# Redesigning a nanobody against a DUF3024 domain-containing protein

Target, the DUF3024 domain-containing protein from *Desulfosarcina*: MSFSEFELKRIDKLVGTFCRNRVPERARDQLRYSFRVEGQNVIVSEERNRRGKQEGWVVLDIARFRYVKSTRRWKLYWMRISGKWQLYEPCNEDKNLETLIEAIGKDTYGCFFG

Starting nanobody, and the first parent, with both chains numbered sequentially as shown: QVQLVESGGGLVQAGGSLRLACIASGRTFDMYHMAWFRQAPGKEREFVAAIRSKLGRTYYGESVKGRFTISRDNAKNTVYLQMNRLKPEDTAVYFCAADLASPYPLDDEDFLLFWGQGTQVTVSS

Predicted structure:
């Protein structure tokens, strides 16, 4: 099951704005954030490039927002070092995607950004 | 934008102590991982110490472990390097650096996003 065109536009506005705004302009040749949609999941990735090297971008998935249609709520997951998604217990779900985006931006426990 | 300004460098006799400070301009200092690197003349830049933005986990280069202590004061937008039992081989320009990114080690200078201009530390024998 997939998101509607309206839902995709809202996801792009909210998650896309977060991705675009996180990195100061002068650092964007070294660090950027992007997102993708896979079914009912919105996945945020961190992309890094080494200063002075042309080795390409290393991509790491850092956050996953999962929409549960039956409850109309979003669940938030973070990527463990094991490569497995873990439910983010401090703020694991909400009806508003905005609330979960704020939680990853704050990153109180260093789960998303170390 | 983040701008980093180091201070506290100077001339000190071997066995002495210095405290370096790095004041960050801009908002959201509490989101930045902070690190100190140093560069002696003719040598490559060497990792000294780092402190994570959350939880405050610290890391040290082997040559300074047990002698140097990194700390941060988010209310003052400042990271400190307390340097004790200084040796002539600690003579270098000391640089403050900052990173926003998740799990990369802070000891790889190629990933640090912002750098200060450095402060000279000279340890006489």
């Amino acid at each position: 099951m997939s998101f509607s065109e309206f839902e995709l536009k809202r996801i792009d506005k909210l998650v896309g704005t977060f991705c675009r705004n996180r990195v100061p302009e002068r650092a964007r040749d070294q660090l950027r954030y992007s997102f993708r949609v896979e079914g009912q999941n919105v996945i945020v990735s961190e992309e890094r490039n080494r200063r002075g090297k042309q080795e390409g971008w290393v991509v790491l998935d850092i956050a996953r927002f999962r929409y549960v249609k039956s409850t109309r709520r979003w669940k938030l997951y973070w990527m463990r070092i094991s490569g497995k998604w873990q439910l983010y217990e401090p703020c694991n779900e909400d009806k508003n995607l905005e609330t979960l985006i704020e939680a990853i931006g704050k990153d109180t426990y260093g789960c998303f950004f170390g | 934008q983040v701008q980093l300004v180091e201070s506290g460098g100077g001339l000190v006799q071997a066995g002495g102590s210095l405290r370096l400070a790095c004041i960050a301009s801009g908002r959201t200092f509490d989101m930045y991982h902070m690190a100190w690197f140093r560069q002696a003349p003719g040598k490559e830049r060497e990792f000294v110490a780092a402190i994570r933005s959350k939880l405050g986990r610290t890391y040290y280069g082997e040559s300074v472990k047990g002698r140097f202590t990194i700390s941060r004061d988010n209310a003052k937008n400042t990271v400190y390097l307390q340097m004790n039992r200084l040796k002539p081989e600690d003579t270098a320009v000391y640089f403050c650096a900052a990173d926003l990114a998740s799990p990369y080690p802070l000891d790889d200078e190629d990933f640090l996003l912002f750098w200060g201009q450095g402060t000279q530390v000279t340890v006489s024998s």

Structures and binding effects in this document are computational inferences; none of them was measured.

## Variant 1: S to D at position 102, P to Y at position 103

Together, these two CDR3 swaps were expected to reduce affinity greatly, so the parent stayed as it was. In the parent, S102 hydrogen-bonded to the target's E46, paired backbone to backbone with F113 and lay against that ring, while P103 touched L60. Neither new side chain could be placed with confidence. One likely problem is charge, since D102 would bring a negative group towards the negative E46. The pair was not separated, so Y103 may share the blame.

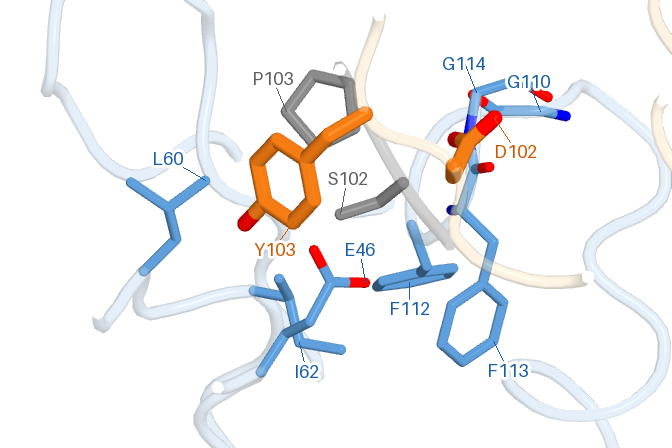
S102D and P103Y laid onto the parent's pose, with old side chains in gray, new ones in orange and target residues, including E46, L60 and F113, in blue. In every panel, a dashed line is a polar contact in that particular model; the description keeps to bonds found in a majority of the models.

## Variant 2: Y to H at position 104

This single CDR3 swap was predicted to bind better, and the variant became the new parent. Y104 had rested against R48 and L60 of the target. H104 kept both contacts and added V58. Nearby, the backbone hydrogen bond to R22 passed from L100 to A101, L100's backbone bonded to R48 instead, and P103 reached F113. Histidine is smaller than tyrosine but still aromatic, which may have let it settle among R48, V58 and L60.

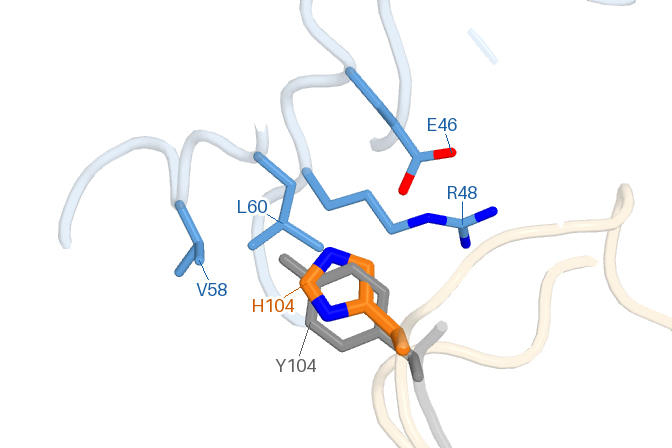
Y104H beside the target's E46, R48, V58 and L60.

## Variant 3: A to S at position 101

The modelled interaction got weaker with this swap, and the parent was kept. A101, in CDR3, had touched F113 and used its backbone to hydrogen-bond to R22. S101 turned to L31 and R48 instead, with a side-chain hydrogen bond to R48. L100's backbone bond moved from R48 back to R22, and P103 lost F113. The new polar bond apparently did not repay these losses, perhaps because a hydroxyl is a poorer partner than a methyl group for a nonpolar ring.

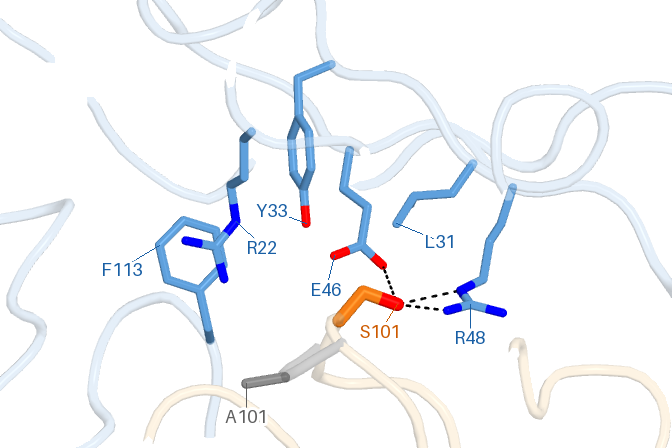
A101S near the target's R22, L31, R48 and F113.

## Variant 4: Y to R at position 32, D to E at position 108

A large predicted loss followed, and the parent did not change. Y32, in CDR1, had made only slight contact with the target's P24, whereas D108, in CDR3, had formed a salt bridge with R50. Neither replacement had a reliable modelled position. Glutamate keeps aspartate's charge, so charge alone does not count against it. R32, however, added positive charge near a stretch of target that already holds R22 and R26, which may have hurt. The two effects cannot be told apart.

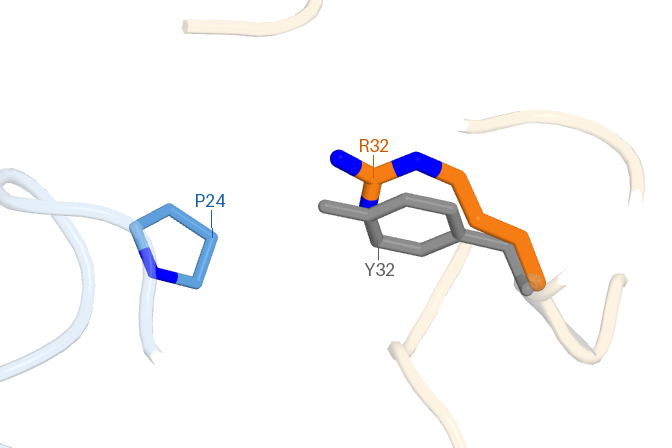
Y32R laid onto the parent's pose, near the target's P24.

## Variant 5: L to W at position 100, H to V at position 104, F to E at position 114

This CDR3 trio was computed to be unfavorable, and the parent remained in place. W100 held on to R22 and L31, added P24, and hydrogen-bonded to R22 through both its backbone and its side chain. E114 gained a salt bridge with R26 but gave up F114's contact with P24. V104 touched only R48, where H104 had also met V58 and L60. Valine's smaller side chain may have left that nonpolar patch poorly covered, though no single swap can be held responsible.

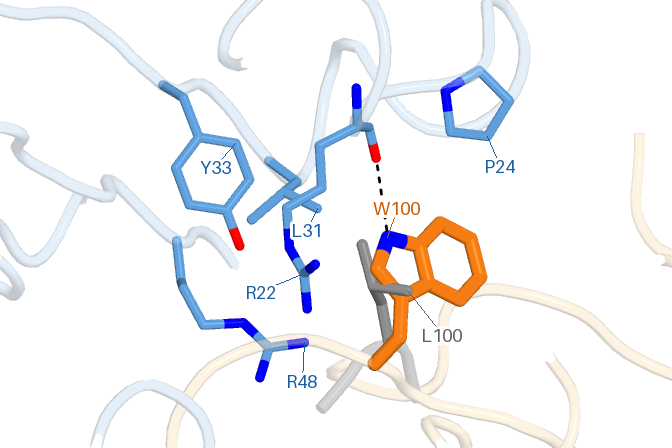
L100W beside the target's R22, P24, L31 and R48.

## Variant 6: L to V at position 113

Trimming this CDR3 side chain was expected to reduce affinity sharply, and the parent carried on. L113 had lain against A27 and Q30 of the target; V113 reached only A27. Valine is shorter than leucine, so the likeliest reading is that it could no longer span both residues. As this was the only swap, the predicted loss belongs to it.

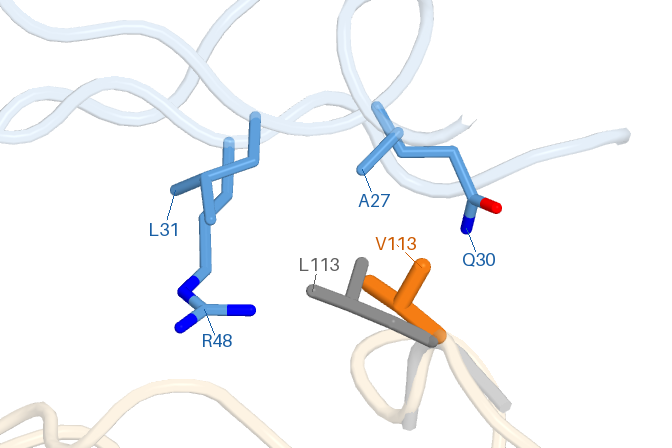
L113V near the target's A27, Q30 and L31.

## Variant 7: S to H at position 102, F to Y at position 114

The pair was predicted to bind far worse, so the parent was retained. S102 had hydrogen-bonded to E46 and R48 through its side chain and paired with F113 through its backbone. F114, also in CDR3, had covered P24 and R26. The model gave no trustworthy position for either new residue. Tyrosine's added hydroxyl may have been unwelcome against nonpolar P24, but the swaps were made together and H102 could equally be at fault.

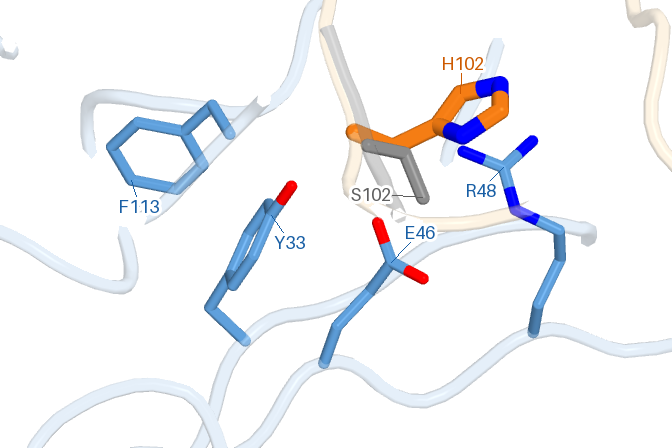
S102H near the target's E46, R48 and F113.

## Variant 8: L to T at position 100, F to L at position 111

Here the modelled interaction became much weaker, and the parent was left alone. L100 had touched R22 and L31, with its backbone bonded to R48. F111, also in CDR3, had lain across R48 and R50, with its own backbone bond to R48. Neither new side chain was placed confidently. Threonine is smaller and more polar than leucine, so it probably offered less to nonpolar L31. The part played by L111 is unresolved.

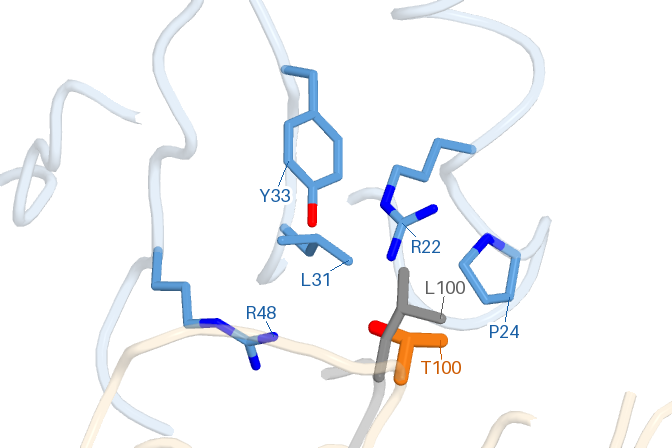
L100T beside the target's R22, L31 and R48.

## Variant 9: L to Y at position 100

This swap, made alone, was computed to be strongly unfavorable, and the parent stood. Y100 kept its contact with R22 and its backbone bond to R48, but exchanged L31 for P24. Losing a nonpolar partner may be part of the answer. Still, so modest a change in contacts does not fully explain so large a predicted loss.

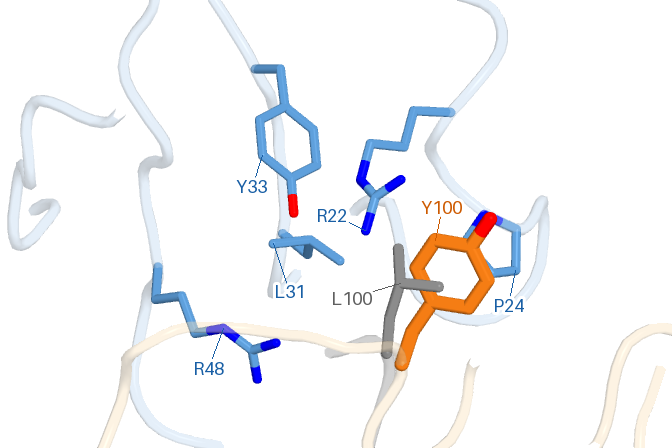
L100Y beside the target's R22, P24, L31 and R48.

## Variant 10: D to G at position 99, F to M at position 114

Affinity was expected to fall steeply with this pair, and the parent was unchanged. D99, in CDR3, had formed a salt bridge with R48, while F114 had covered P24 and R26. Neither replacement had a dependable pose. Glycine has no charged side chain, so the bridge to R48 could not form, which probably mattered. M114 is nonpolar but lacks a ring, and its share of the loss is unknown.

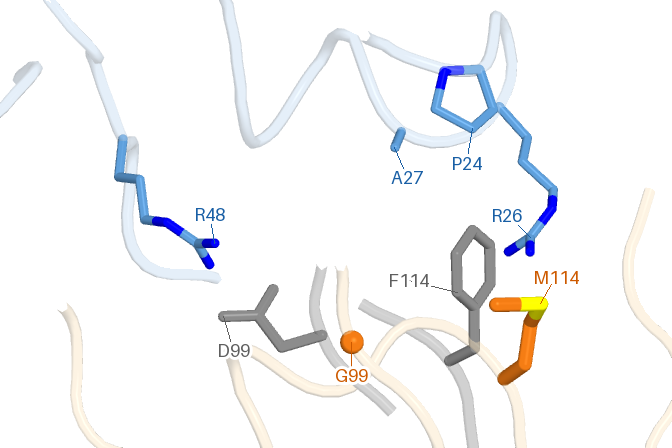
D99G and F114M near the target's P24, R26, A27 and R48.

## Variant 11: R to K at position 52, F to W at position 111

The combination was expected to enhance affinity, and it became the new parent. R52, in CDR2, had scarcely met F113 and G114; K52 made a fuller contact with G114. W111 kept F111's backbone bond to R48 and its contacts with R48 and R50, then added N49 and V58. Two hydrogen bonds disappeared: H33's to the backbone of F113, and the one from A101's backbone to R22. Tryptophan's larger aromatic surface may have outweighed them, although K52 may also have helped.

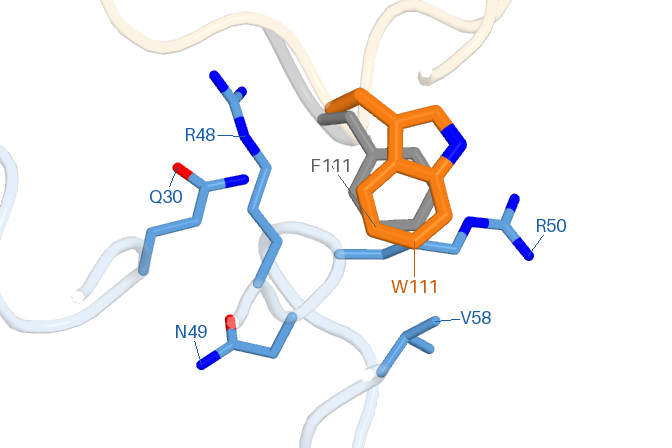
F111W across the target's R48, N49, R50 and V58.

## Variant 12: L to Q at position 55, S to W at position 102, W to L at position 111

Predicted affinity was essentially unchanged, and the parent kept its place. Q55, in CDR2, still touched Y109 and added a side-chain hydrogen bond to its backbone. W102 lost S102's bonds to E46 and R48 but retained the backbone pairing with F113 and met G114. L111 gave up N49 and V58, as expected of a smaller side chain. H33 regained its bond to F113's backbone. Gains and losses may simply have cancelled, so no swap here can be called neutral by itself.

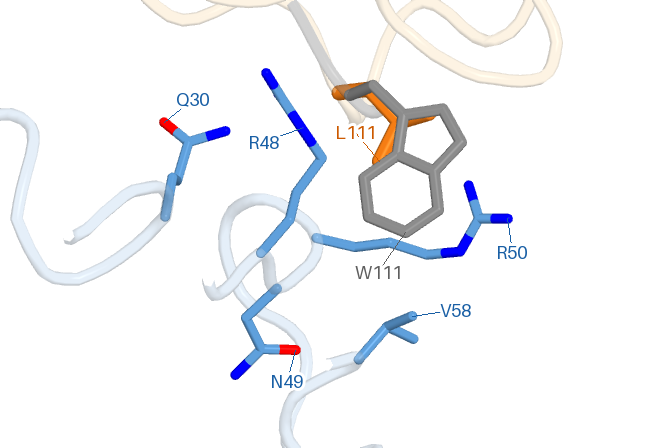
W111L near the target's R48, N49, R50 and V58.

## Variant 13: L to I at position 55, L to E at position 100

A severe predicted loss came with these two swaps, and the parent was not replaced. L55 had rested against Y109, and L100 against R22 and L31. Both new side chains lacked a credible placement. E100 put a charged group where leucine had met nonpolar L31, a plausible cause even with the positive R22 nearby. I55 was not tested separately.

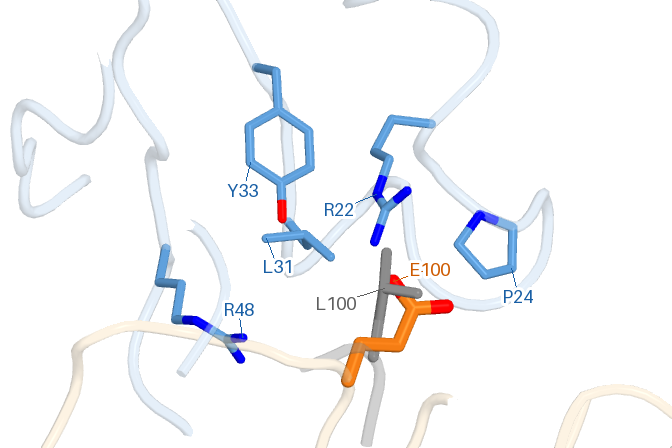
L100E beside the target's R22, L31 and R48.

## Variant 14: P to R at position 103, W to F at position 111, L to I at position 112

The modelled interaction got weaker with this CDR3 trio, and the parent continued. R103 hydrogen-bonded to the backbones of M79, C111 and F112, but left L60 and F113, which P103 had touched. F111 lost V58. I112 no longer made the backbone bond to R51 that L112 had provided. Arginine's charge may have suited the nonpolar L60 and F113 poorly, but the three effects cannot be separated.

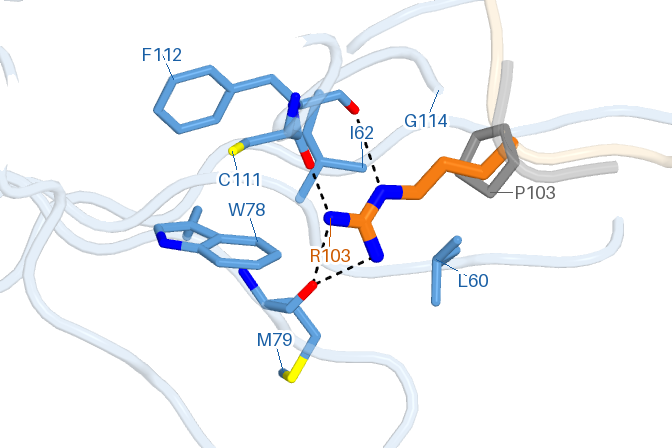
P103R near the target's L60, M79, C111 and F112.

## Variant 15: S to F at position 53

This lone CDR2 swap was predicted to bind far worse, and the parent was kept. S53 had no steady contact with the target, while F53 touched D107, G110 and F113. H33 and A101 also regained hydrogen bonds. Against that, K54 lost G110 and D110's backbone lost its bond to Q30. The contacts do not account for so large a loss. It is a reminder that added contact need not mean better predicted binding.

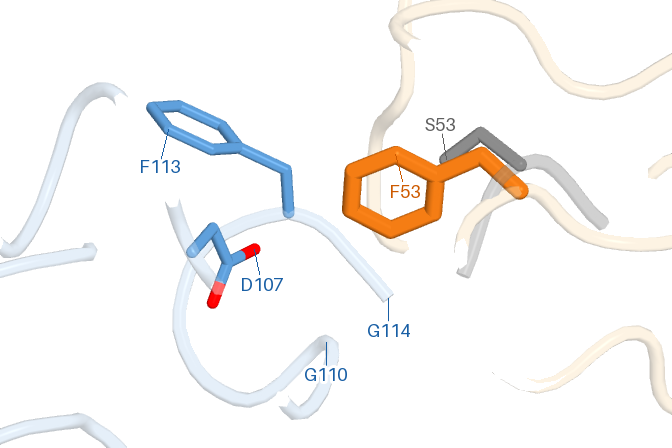
S53F near the target's D107, G110 and F113.

## Variant 16: M to Q at position 31, A to S at position 101, P to H at position 103

A predicted gain came from this trio, which became the parent. Q31, in CDR1, made only slight contact with R22 and G105. S101 hydrogen-bonded to E46. H103 bonded to E46 and to the backbone of F112, while touching E46, L60, I62 and F113. S102 lost its side-chain bonds to E46 and R48. Histidine is both polar and aromatic, which may explain how H103 served such mixed neighbors, but the credit remains shared.

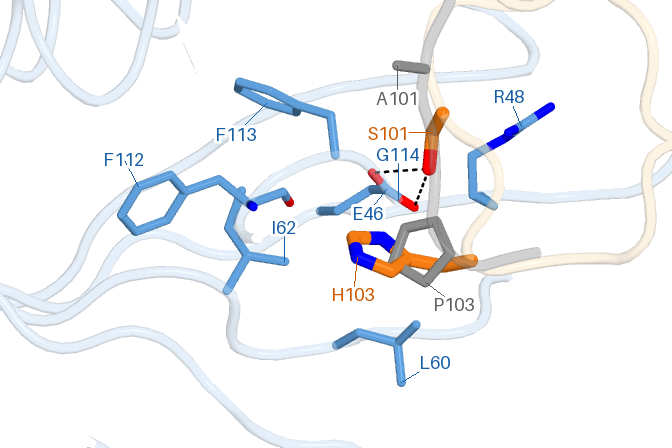
P103H and A101S near the target's E46, L60, I62, F112 and F113.

## The best design

The last parent was the overall best, with a large predicted gain over the starting nanobody and a confidently modelled interface. It carried six swaps: M31Q, R52K, A101S, P103H, Y104H and F111W.

Final nanobody: QVQLVESGGGLVQAGGSLRLACIASGRTFDQYHMAWFRQAPGKEREFVAAIKSKLGRTYYGESVKGRFTISRDNAKNTVYLQMNRLKPEDTAVYFCAADLSSHHPLDDEDWLLFWGQGTQVTVSS

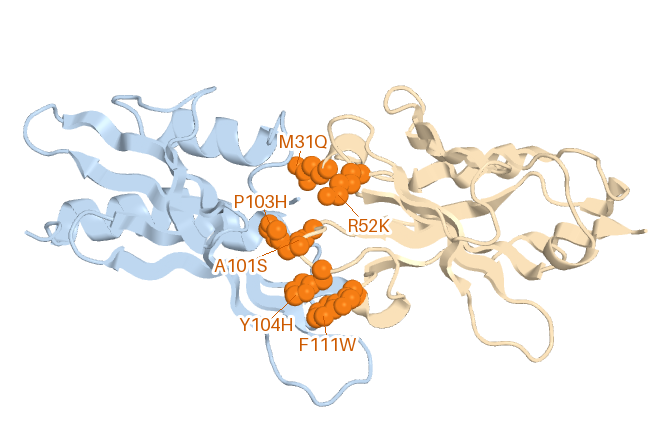
The whole final complex, with the target in pale blue, the nanobody in pale orange and the side chains that differ from the start as orange spheres.

## What this target wants from a binder

The predictions favor a CDR3-led interface that matches the target's arginines with acids and its nonpolar patches with well-fitted side chains. D99 faces R48, while D108 and D110 face R50. Keep these acids: removing D99 and lengthening D108 each accompanied a large predicted loss, though always beside another swap. D110 was never varied.

Position 100 favors leucine. Tyrosine alone was strongly unfavorable, and tryptophan, threonine and glutamate all appeared in losing combinations. Position 113 also wants leucine's full length. At 114, phenylalanine is the safest choice, since glutamate, tyrosine and methionine each came with losses, though never alone.

Histidine at 104 has the clearest support of any change. At 103, histidine looks promising for its mix of polar and aromatic character, and at 111 a broad aromatic such as tryptophan does, but both arrived in company. Serine at 101 was unfavorable alone and acceptable only within the final combination, so its value depends on context.

Avoid an acid at 102, close to E46, and a bulky aromatic at 53. In CDR2, K54 reaches the backbone of K106 and L55 covers Y109; K54 was untested, and the swaps at 55 were never isolated. Both are best left alone until tested singly.